# Nanobody substitutions against a Rhodanobacteraceae head-tail joining protein

The nanobody covered a surface of the head-tail joining protein from Rhodanobacteraceae formed by a helical stretch near the N terminus, together with neighbouring strands and loops. Hydrophobic side chains there lay among many acidic ones.

Target sequence: MTTAAPEFNALDDELFGEFAEQCSIVRGTDAPVITRCLVDDGAQTLGQHGRIIGNKRVLTFIKSEWSPARADQITVRGAMRKVDEILIDDGYTVQAVMHG

Starting nanobody (VHH) sequence: QVQLQESGGGLVQPGGSLRLSCAASGSDFIIIFAGWYRQAPGKQREPVAISLSGGTTYYAEPVKGRFTISRDNAQNKVYLQMNSLKPEDTAVYYCWLLPLGSSRLSWGQGTQVTVSS

Computed backbone of the complex, before any changes:
Amino acid sequence: MTTAAPEFNALDDELFGEFAEQCSIVRGTDAPVITRCLVDDGAQTLGQHGRIIGNKRVLTFIKSEWSPARADQITVRGAMRKVDEILIDDGYTVQAVMHG
Amino acid sequence: QVQLQESGGGLVQPGGSLRLSCAASGSDFIIIFAGWYRQAPGKQREPVAISLSGGTTYYAEPVKGRFTISRDNAQNKVYLQMNSLKPEDTAVYYCWLLPLGSSRLSWGQGTQVTVSS
């Protein structure tokens, strides 16, 4: 069946499966969690707000797979960093700014 | 609601280049994520490239080093520069974007790219 415009949820399993990287997460004393996220290192602008976040790591998650919180310890690309703040939460995806 | 229209597709010889454009229109909106998918005849659609809110980009392995995604948020346009094209790049290319505050992507109608001698 051909459609003029395919319907698509936000960052679905296919998109995350292609681009997301495995990460491990420790929250407090809880058992570590293995999941996946998109990694945006060294961003020079914050898009619509115009604020430069430079040298920050921003991680994007599918919220139902993981909803990051401040102080979560996330290891990806061989480096552990803690969540500093939640940048965007649109109900389906969550972006977290990591401590530098 | 956001409407997307791709352009820039066509027929090109192997080794050639094309630049796809995607124009977004509608009520005022801010783009969080933008990207491109493609679908070749008889195959499932596949991601090609994504541009994240902080400006980082990702590319599917078959196109790394050959394709470049960019966007102009002020003009609500998304681009895909495709260099060193190969016959296996033949597909309908769809742009998509995620507006701020939306839980669903907006998709374009697609533009045909054919790489053939």

Every statement about binding derives from computed structures, and nothing was measured experimentally. Residues are numbered sequentially along each chain, not by an antibody scheme. Each mutant of the binder was made from, and compared with, the best design up to that point, called the baseline.

## Threonine 56 to tyrosine

Changing threonine 56 to tyrosine in CDR2 lowered predicted affinity. A small polar side chain became a large aromatic one, but neither the starting design nor the mutant could be placed reliably on the target, so contacts offered no explanation.

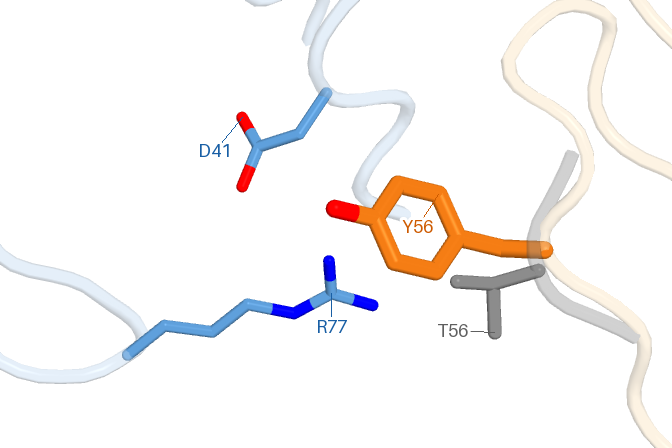
Threonine 56 to tyrosine near target Asp41 and Arg77, with the old binder overlaid on the new pose, the old side chain gray, the new one orange and target residues blue. Dashes in these pictures mark polar contacts in a single prediction; the discussion ignores those that don't recur across predictions.

## Isoleucine 30 to serine, threonine 56 to valine and arginine 104 to serine

A mutant combining isoleucine 30 to serine, threonine 56 to valine and arginine 104 to serine was predicted to bind more weakly. It lost hydrophobic bulk in CDR1, a hydroxyl in CDR2 and a positive charge in CDR3. Its placement was uncertain, and the effects could not be separated.

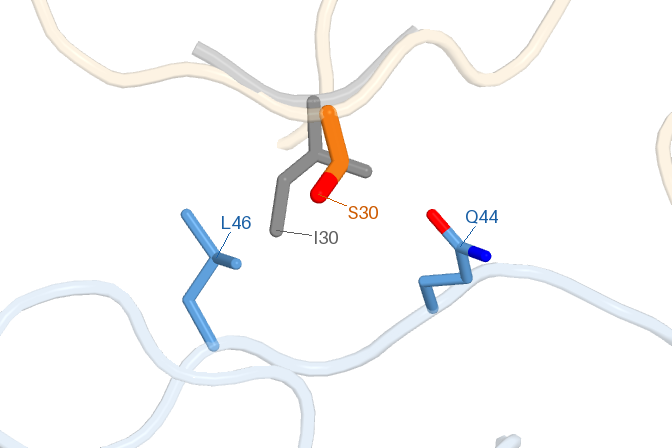
Overlay of isoleucine 30 to serine, with target Gln44 and Leu46.

## Threonine 56 to lysine

The predicted effect of threonine 56 to lysine was negative. Although the target is acidic, a positive charge at this CDR2 position produced no well-defined complex.

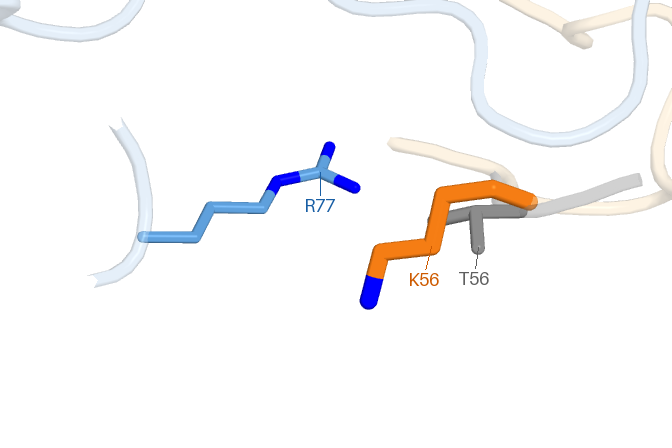
Overlay of threonine 56 to lysine, with target Arg77.

## Glycine 54 to asparagine

Glycine 54 to asparagine, in CDR2, was expected to reduce affinity. Asparagine adds a polar amide and restricts the backbone, but the binding mode was too uncertain to implicate either.

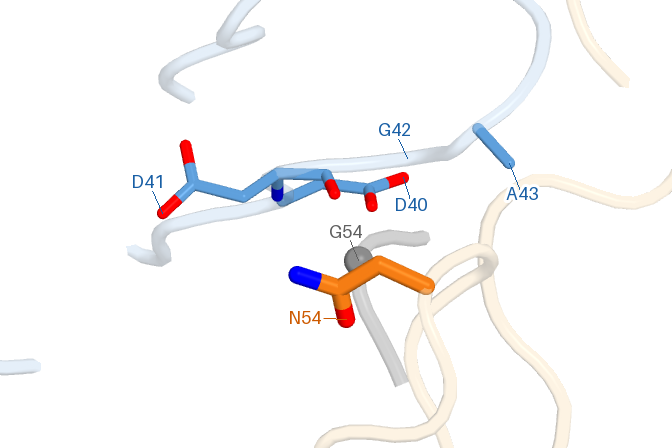
Overlay of glycine 54 to asparagine, with target Asp40 through Ala43.

## Isoleucine 50 to tryptophan

With isoleucine 50 changed to tryptophan, predicted affinity was lower. The bulky ring in CDR2 left the binder's orientation unresolved.

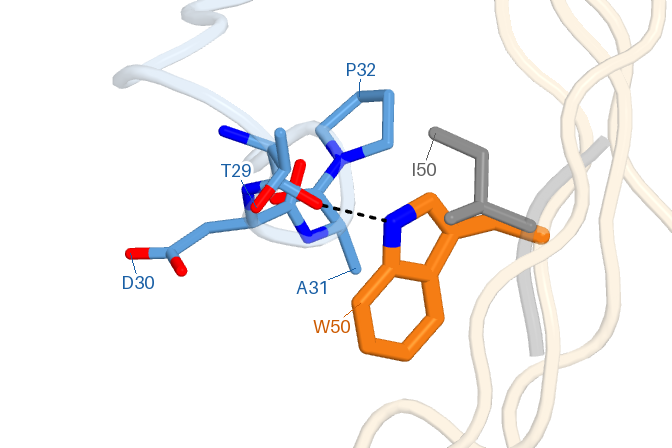
Overlay of isoleucine 50 to tryptophan, with target Thr29 through Pro32.

## Serine 53 to asparagine and threonine 56 to tryptophan

Together, serine 53 to asparagine and threonine 56 to tryptophan had a negative predicted effect. Both enlarged CDR2 side chains, and no dependable contacts emerged.

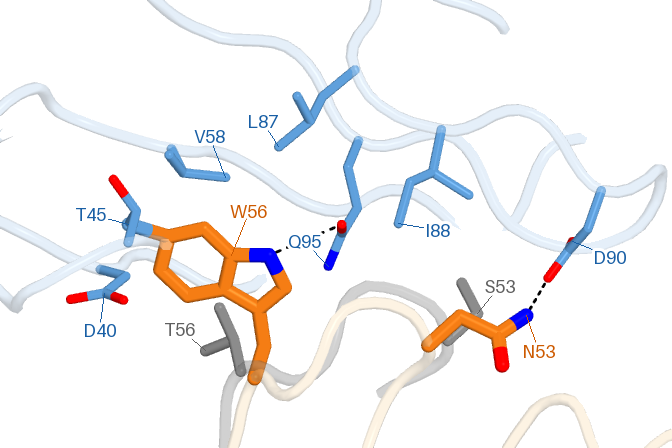
Overlay of serine 53 to asparagine and threonine 56 to tryptophan, with target residues including Asp40, Ile88 and Gln95.

## Glycine 54 to asparagine and threonine 56 to valine

Pairing glycine 54 to asparagine with threonine 56 to valine was expected to reduce affinity. This mix of polar and hydrophobic CDR2 substitutions gave no interpretable interface, and the starting design remained the baseline.

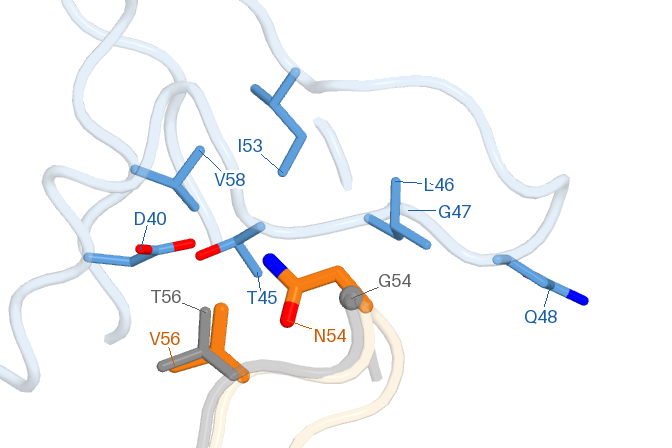
Overlay of glycine 54 to asparagine and threonine 56 to valine, with target residues including Asp40, Thr45 and Leu46.

## Tyrosine 58 to lysine

The CDR2 mutant tyrosine 58 to lysine was predicted to bind far more tightly and became the baseline. The complex was now well defined. Binder Lys58 lay against target Phe19 and formed a salt bridge with Glu21, despite the like charge of target Arg77 nearby. Its flexible hydrocarbon stem may have fitted beside Phe19 more easily than a rigid ring.

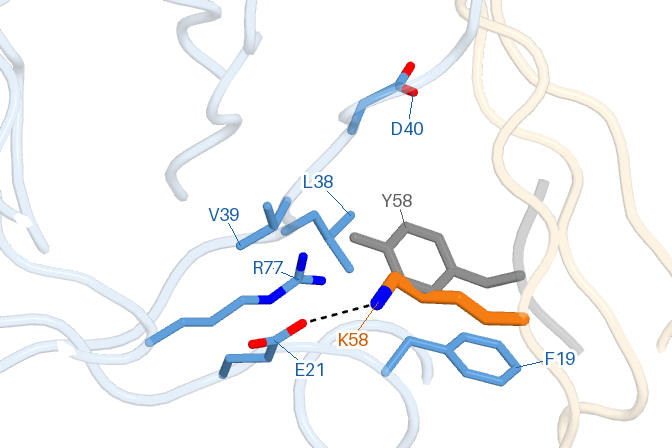
Tyrosine 58 to lysine, with target residues including Phe19, Glu21 and Arg77.

## Isoleucine 32 to leucine, leucine 98 to arginine and proline 99 to aspartate

Predicted affinity was higher with isoleucine 32 to leucine in CDR1 plus leucine 98 to arginine and proline 99 to aspartate in CDR3, and all three were carried forward.

Binder Leu98 had rested against target Ala10, whereas Arg98 formed salt bridges with Asp12 and Asp90, linking the target's helical region to a loop. Binder Leu32 sat against target Ile88, which isoleucine had only grazed. Position 99 made no lasting contact in either form, and binder Leu105 lost target Phe8. Charge pairing was a plausible source of the gain, although no substitution was isolated.

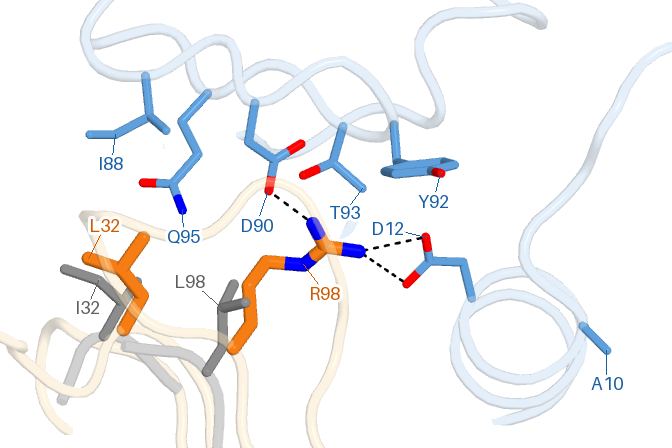
Leucine 98 to arginine and isoleucine 32 to leucine, with target residues including Asp12, Ile88 and Asp90.

## Phenylalanine 33 to glutamine and glycine 54 to methionine

Phenylalanine 33 to glutamine in CDR1 and glycine 54 to methionine in CDR2 left predicted affinity essentially unchanged, and neither was kept. Binder Met54 preserved glycine's backbone hydrogen bonds and added packing against target residues including Leu46, Ile53 and Val58. However, binder Gln33 only brushed target Thr60, where phenylalanine had packed, and binder Leu100 lost target Ile88. Gains and losses may have cancelled.

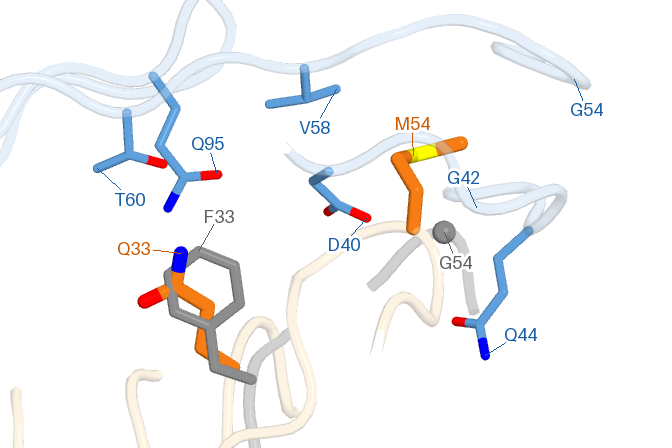
Glycine 54 to methionine and phenylalanine 33 to glutamine, with target residues including Asp40, Val58 and Thr60.

## Lysine 58 to histidine

Lysine 58 to histidine was expected to reduce affinity, so lysine stayed. Histidine still met target Phe19 but lacked the salt bridge to Glu21, and binder Ala60 lost target Glu18. A shorter, mostly neutral ring apparently offered nothing to offset those losses.

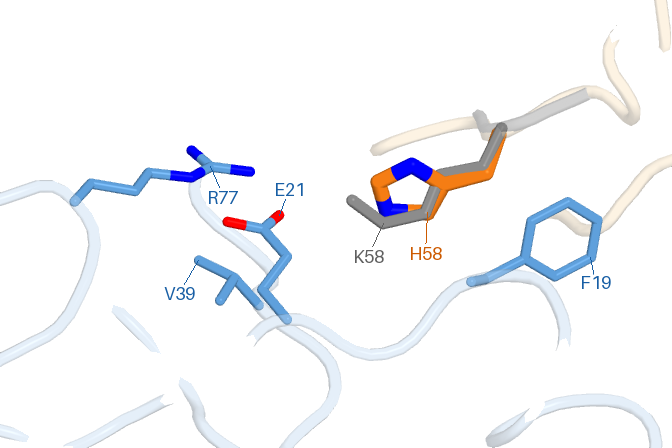
Lysine 58 to histidine, with target Phe19, Glu21, Val39 and Arg77.

## Lysine 58 to isoleucine and tryptophan 96 to phenylalanine

Lysine 58 to isoleucine, with tryptophan 96 to phenylalanine in CDR3, was expected to enhance affinity, and this mutant became the baseline.

Binder Ile58 remained against target Phe19, giving up both the attraction to Glu21 and the possible repulsion from Arg77. The binder's smaller Phe96 kept target Leu15 but no longer reached Leu11. Elsewhere, binder Leu32 gained target Thr93, while binder Phe33 and Arg98 lost target Thr60 and Asp90, respectively. A salt bridge at position 58 thus appeared dispensable, although neither substitution could be credited alone.

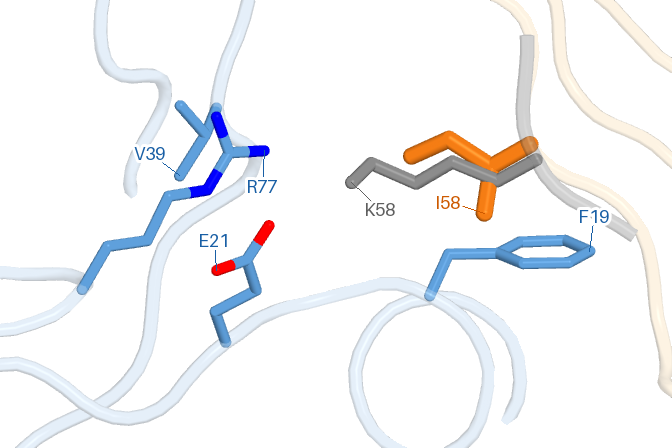
Lysine 58 to isoleucine, with target Phe19, Glu21, Val39 and Arg77.

## Glycine 101 to histidine and serine 103 to methionine

The CDR3 mutant carrying glycine 101 to histidine and serine 103 to methionine was predicted to bind more weakly and was dropped. The backbone hydrogen bond from binder Gly101 to target Asp90 disappeared, and histidine found no stable partner. Binder residue 103 shifted from target Tyr92 to Asp90. Small residues may let this loop sit closer to the target.

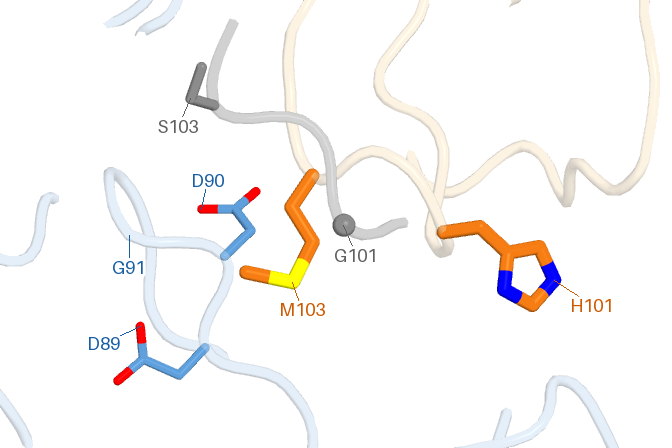
Overlay of serine 103 to methionine and glycine 101 to histidine, with target Asp89, Asp90 and Gly91.

## Aspartate 99 to tyrosine and leucine 105 to tryptophan

The predicted effect of aspartate 99 to tyrosine with leucine 105 to tryptophan, both in CDR3, was neutral, and the baseline stood. Binder Asp99 had only skimmed target Asp90, and tyrosine made no persistent contact. Binder Trp105 covered target Leu11 and Leu15, as leucine had, and hydrogen-bonded to Asp12. Binder Arg98 regained its salt bridge to target Asp90 while binder Arg45 lost one to target Glu7, suggesting a roughly even trade.

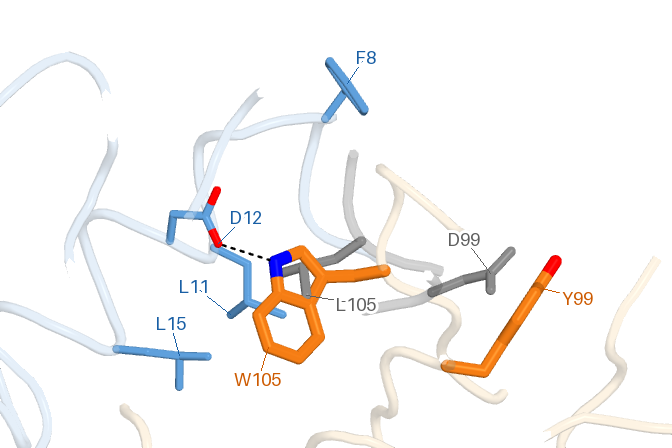
Leucine 105 to tryptophan and aspartate 99 to tyrosine, with target Phe8, Leu11, Asp12 and Leu15.

## Phenylalanine 96 to isoleucine

Phenylalanine 96 to isoleucine lowered predicted affinity and was not retained. The branched side chain scarcely reached target Leu15, against which the ring had rested. Binder Phe33 and Ile50 picked up contact with that leucine, but binder Leu32 and Phe33 lost target Thr93 and Leu38, respectively. Isoleucine probably filled the space less well.

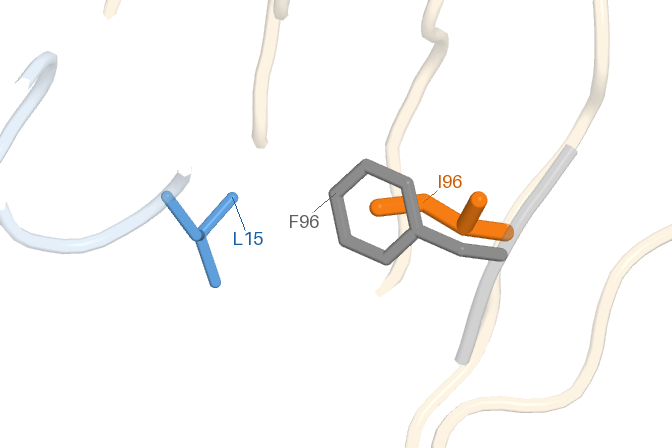
Phenylalanine 96 to isoleucine, with target Leu15.

## Serine 102 to isoleucine

For serine 102 to isoleucine in CDR3, the predicted effect was negative, leaving the baseline in place. Serine had lightly touched target Asp90 and Tyr92, whereas isoleucine held no contact, and binder Leu100 lost Asp90. An unpartnered hydrophobic group may have disturbed the loop, even though binder Arg98 recovered its salt bridge to Asp90.

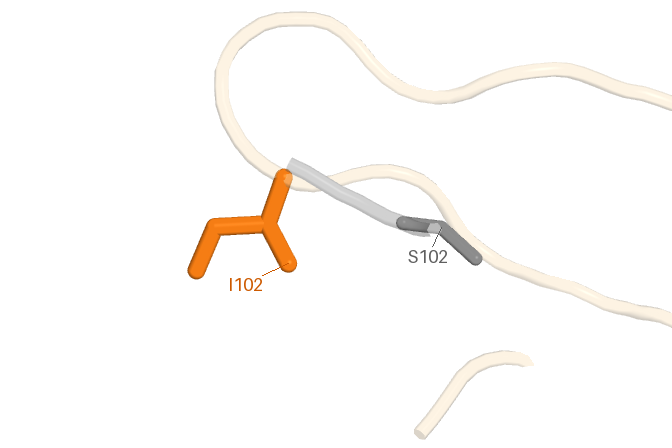
Overlay of serine 102 to isoleucine, with no target residue near enough to draw.

## Phenylalanine 96 to leucine

The phenylalanine 96 to leucine mutant was predicted to bind far more weakly and was discarded. Leucine still contacted target Leu15, but binder Leu32, Phe33 and Leu100 lost target Thr93, Leu38 and Asp90, respectively. With both aliphatic replacements disfavored, this position appeared to prefer an aromatic ring. The contacts did not explain the size of the drop.

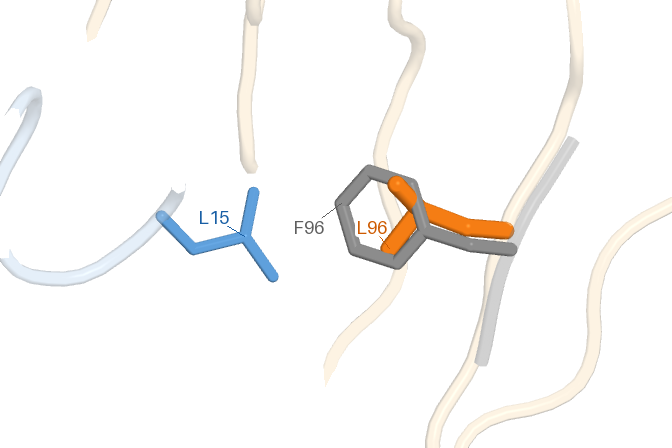
Phenylalanine 96 to leucine, with target Leu15.

## Isoleucine 58 to tyrosine and arginine 98 to leucine

Isoleucine 58 to tyrosine and arginine 98 to leucine, both returns to starting residues, gave much lower predicted affinity and were not kept. Binder Tyr58 stayed against target Phe19 and added hydrogen bonds to Glu21, Arg77 and the Val39 backbone. Binder Leu98, however, lost arginine's salt bridge to target Asp12 and its contact with Thr93, and gained nothing. Losing that anchor may have mattered, but tyrosine had also been disfavored relative to lysine, so both substitutions could have contributed.

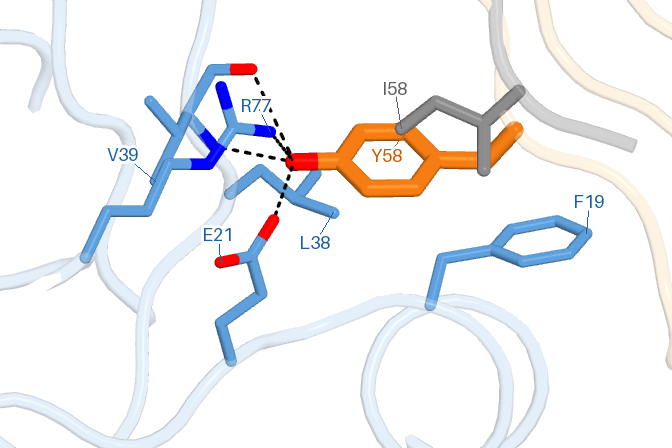
Isoleucine 58 to tyrosine, with target Phe19, Glu21, Leu38, Val39 and Arg77.

## The final design and the target's preferences

The best design combined isoleucine 32 to leucine, tyrosine 58 to isoleucine, tryptophan 96 to phenylalanine, leucine 98 to arginine and proline 99 to aspartate. It was predicted to bind far more tightly than the start, with a confidently modelled interface.

Final sequence: QVQLQESGGGLVQPGGSLRLSCAASGSDFIILFAGWYRQAPGKQREPVAISLSGGTTIYAEPVKGRFTISRDNAQNKVYLQMNSLKPEDTAVYYCFLRDLGSSRLSWGQGTQVTVSS

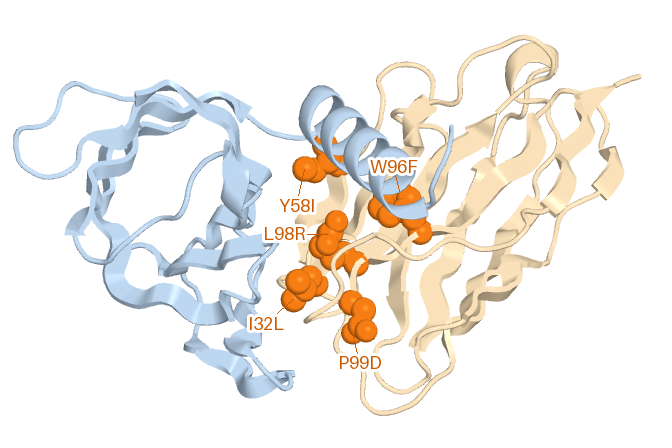
The whole final complex, with the target pale blue, the binder pale orange and side chains that differ from the start as orange spheres.

The predictions favored hydrophobic cover for the target's helical Leu11, Leu15 and Phe19. The binder supplied it through an aromatic ring at 96, an aliphatic side chain at 58, Ile50 and Leu105, and framework Tyr37, Pro47 and Trp107. On the strands, binder Leu32 and Leu100 covered target Ile88, while binder Phe33 and Leu52 covered target Leu38.

Around that core, the favored design placed positive charge directly opposite acids, with binder Arg98 at target Asp12 and binder Arg45 at target Glu7 and Glu14. Small binder residues hydrogen-bonded to the loops: Ser53, Gly54 and Thr56 to target Asp40, and Gly101 to target Asp90.

The predictions argued against isoleucine or leucine at binder position 96, tyrosine or histidine at 58, and the bulkier residues tried at 101 to 103. Mutants with extra contacts at 54 or 105 showed no net predicted gain, so a new contact should be weighed against what the rest of the interface gives up.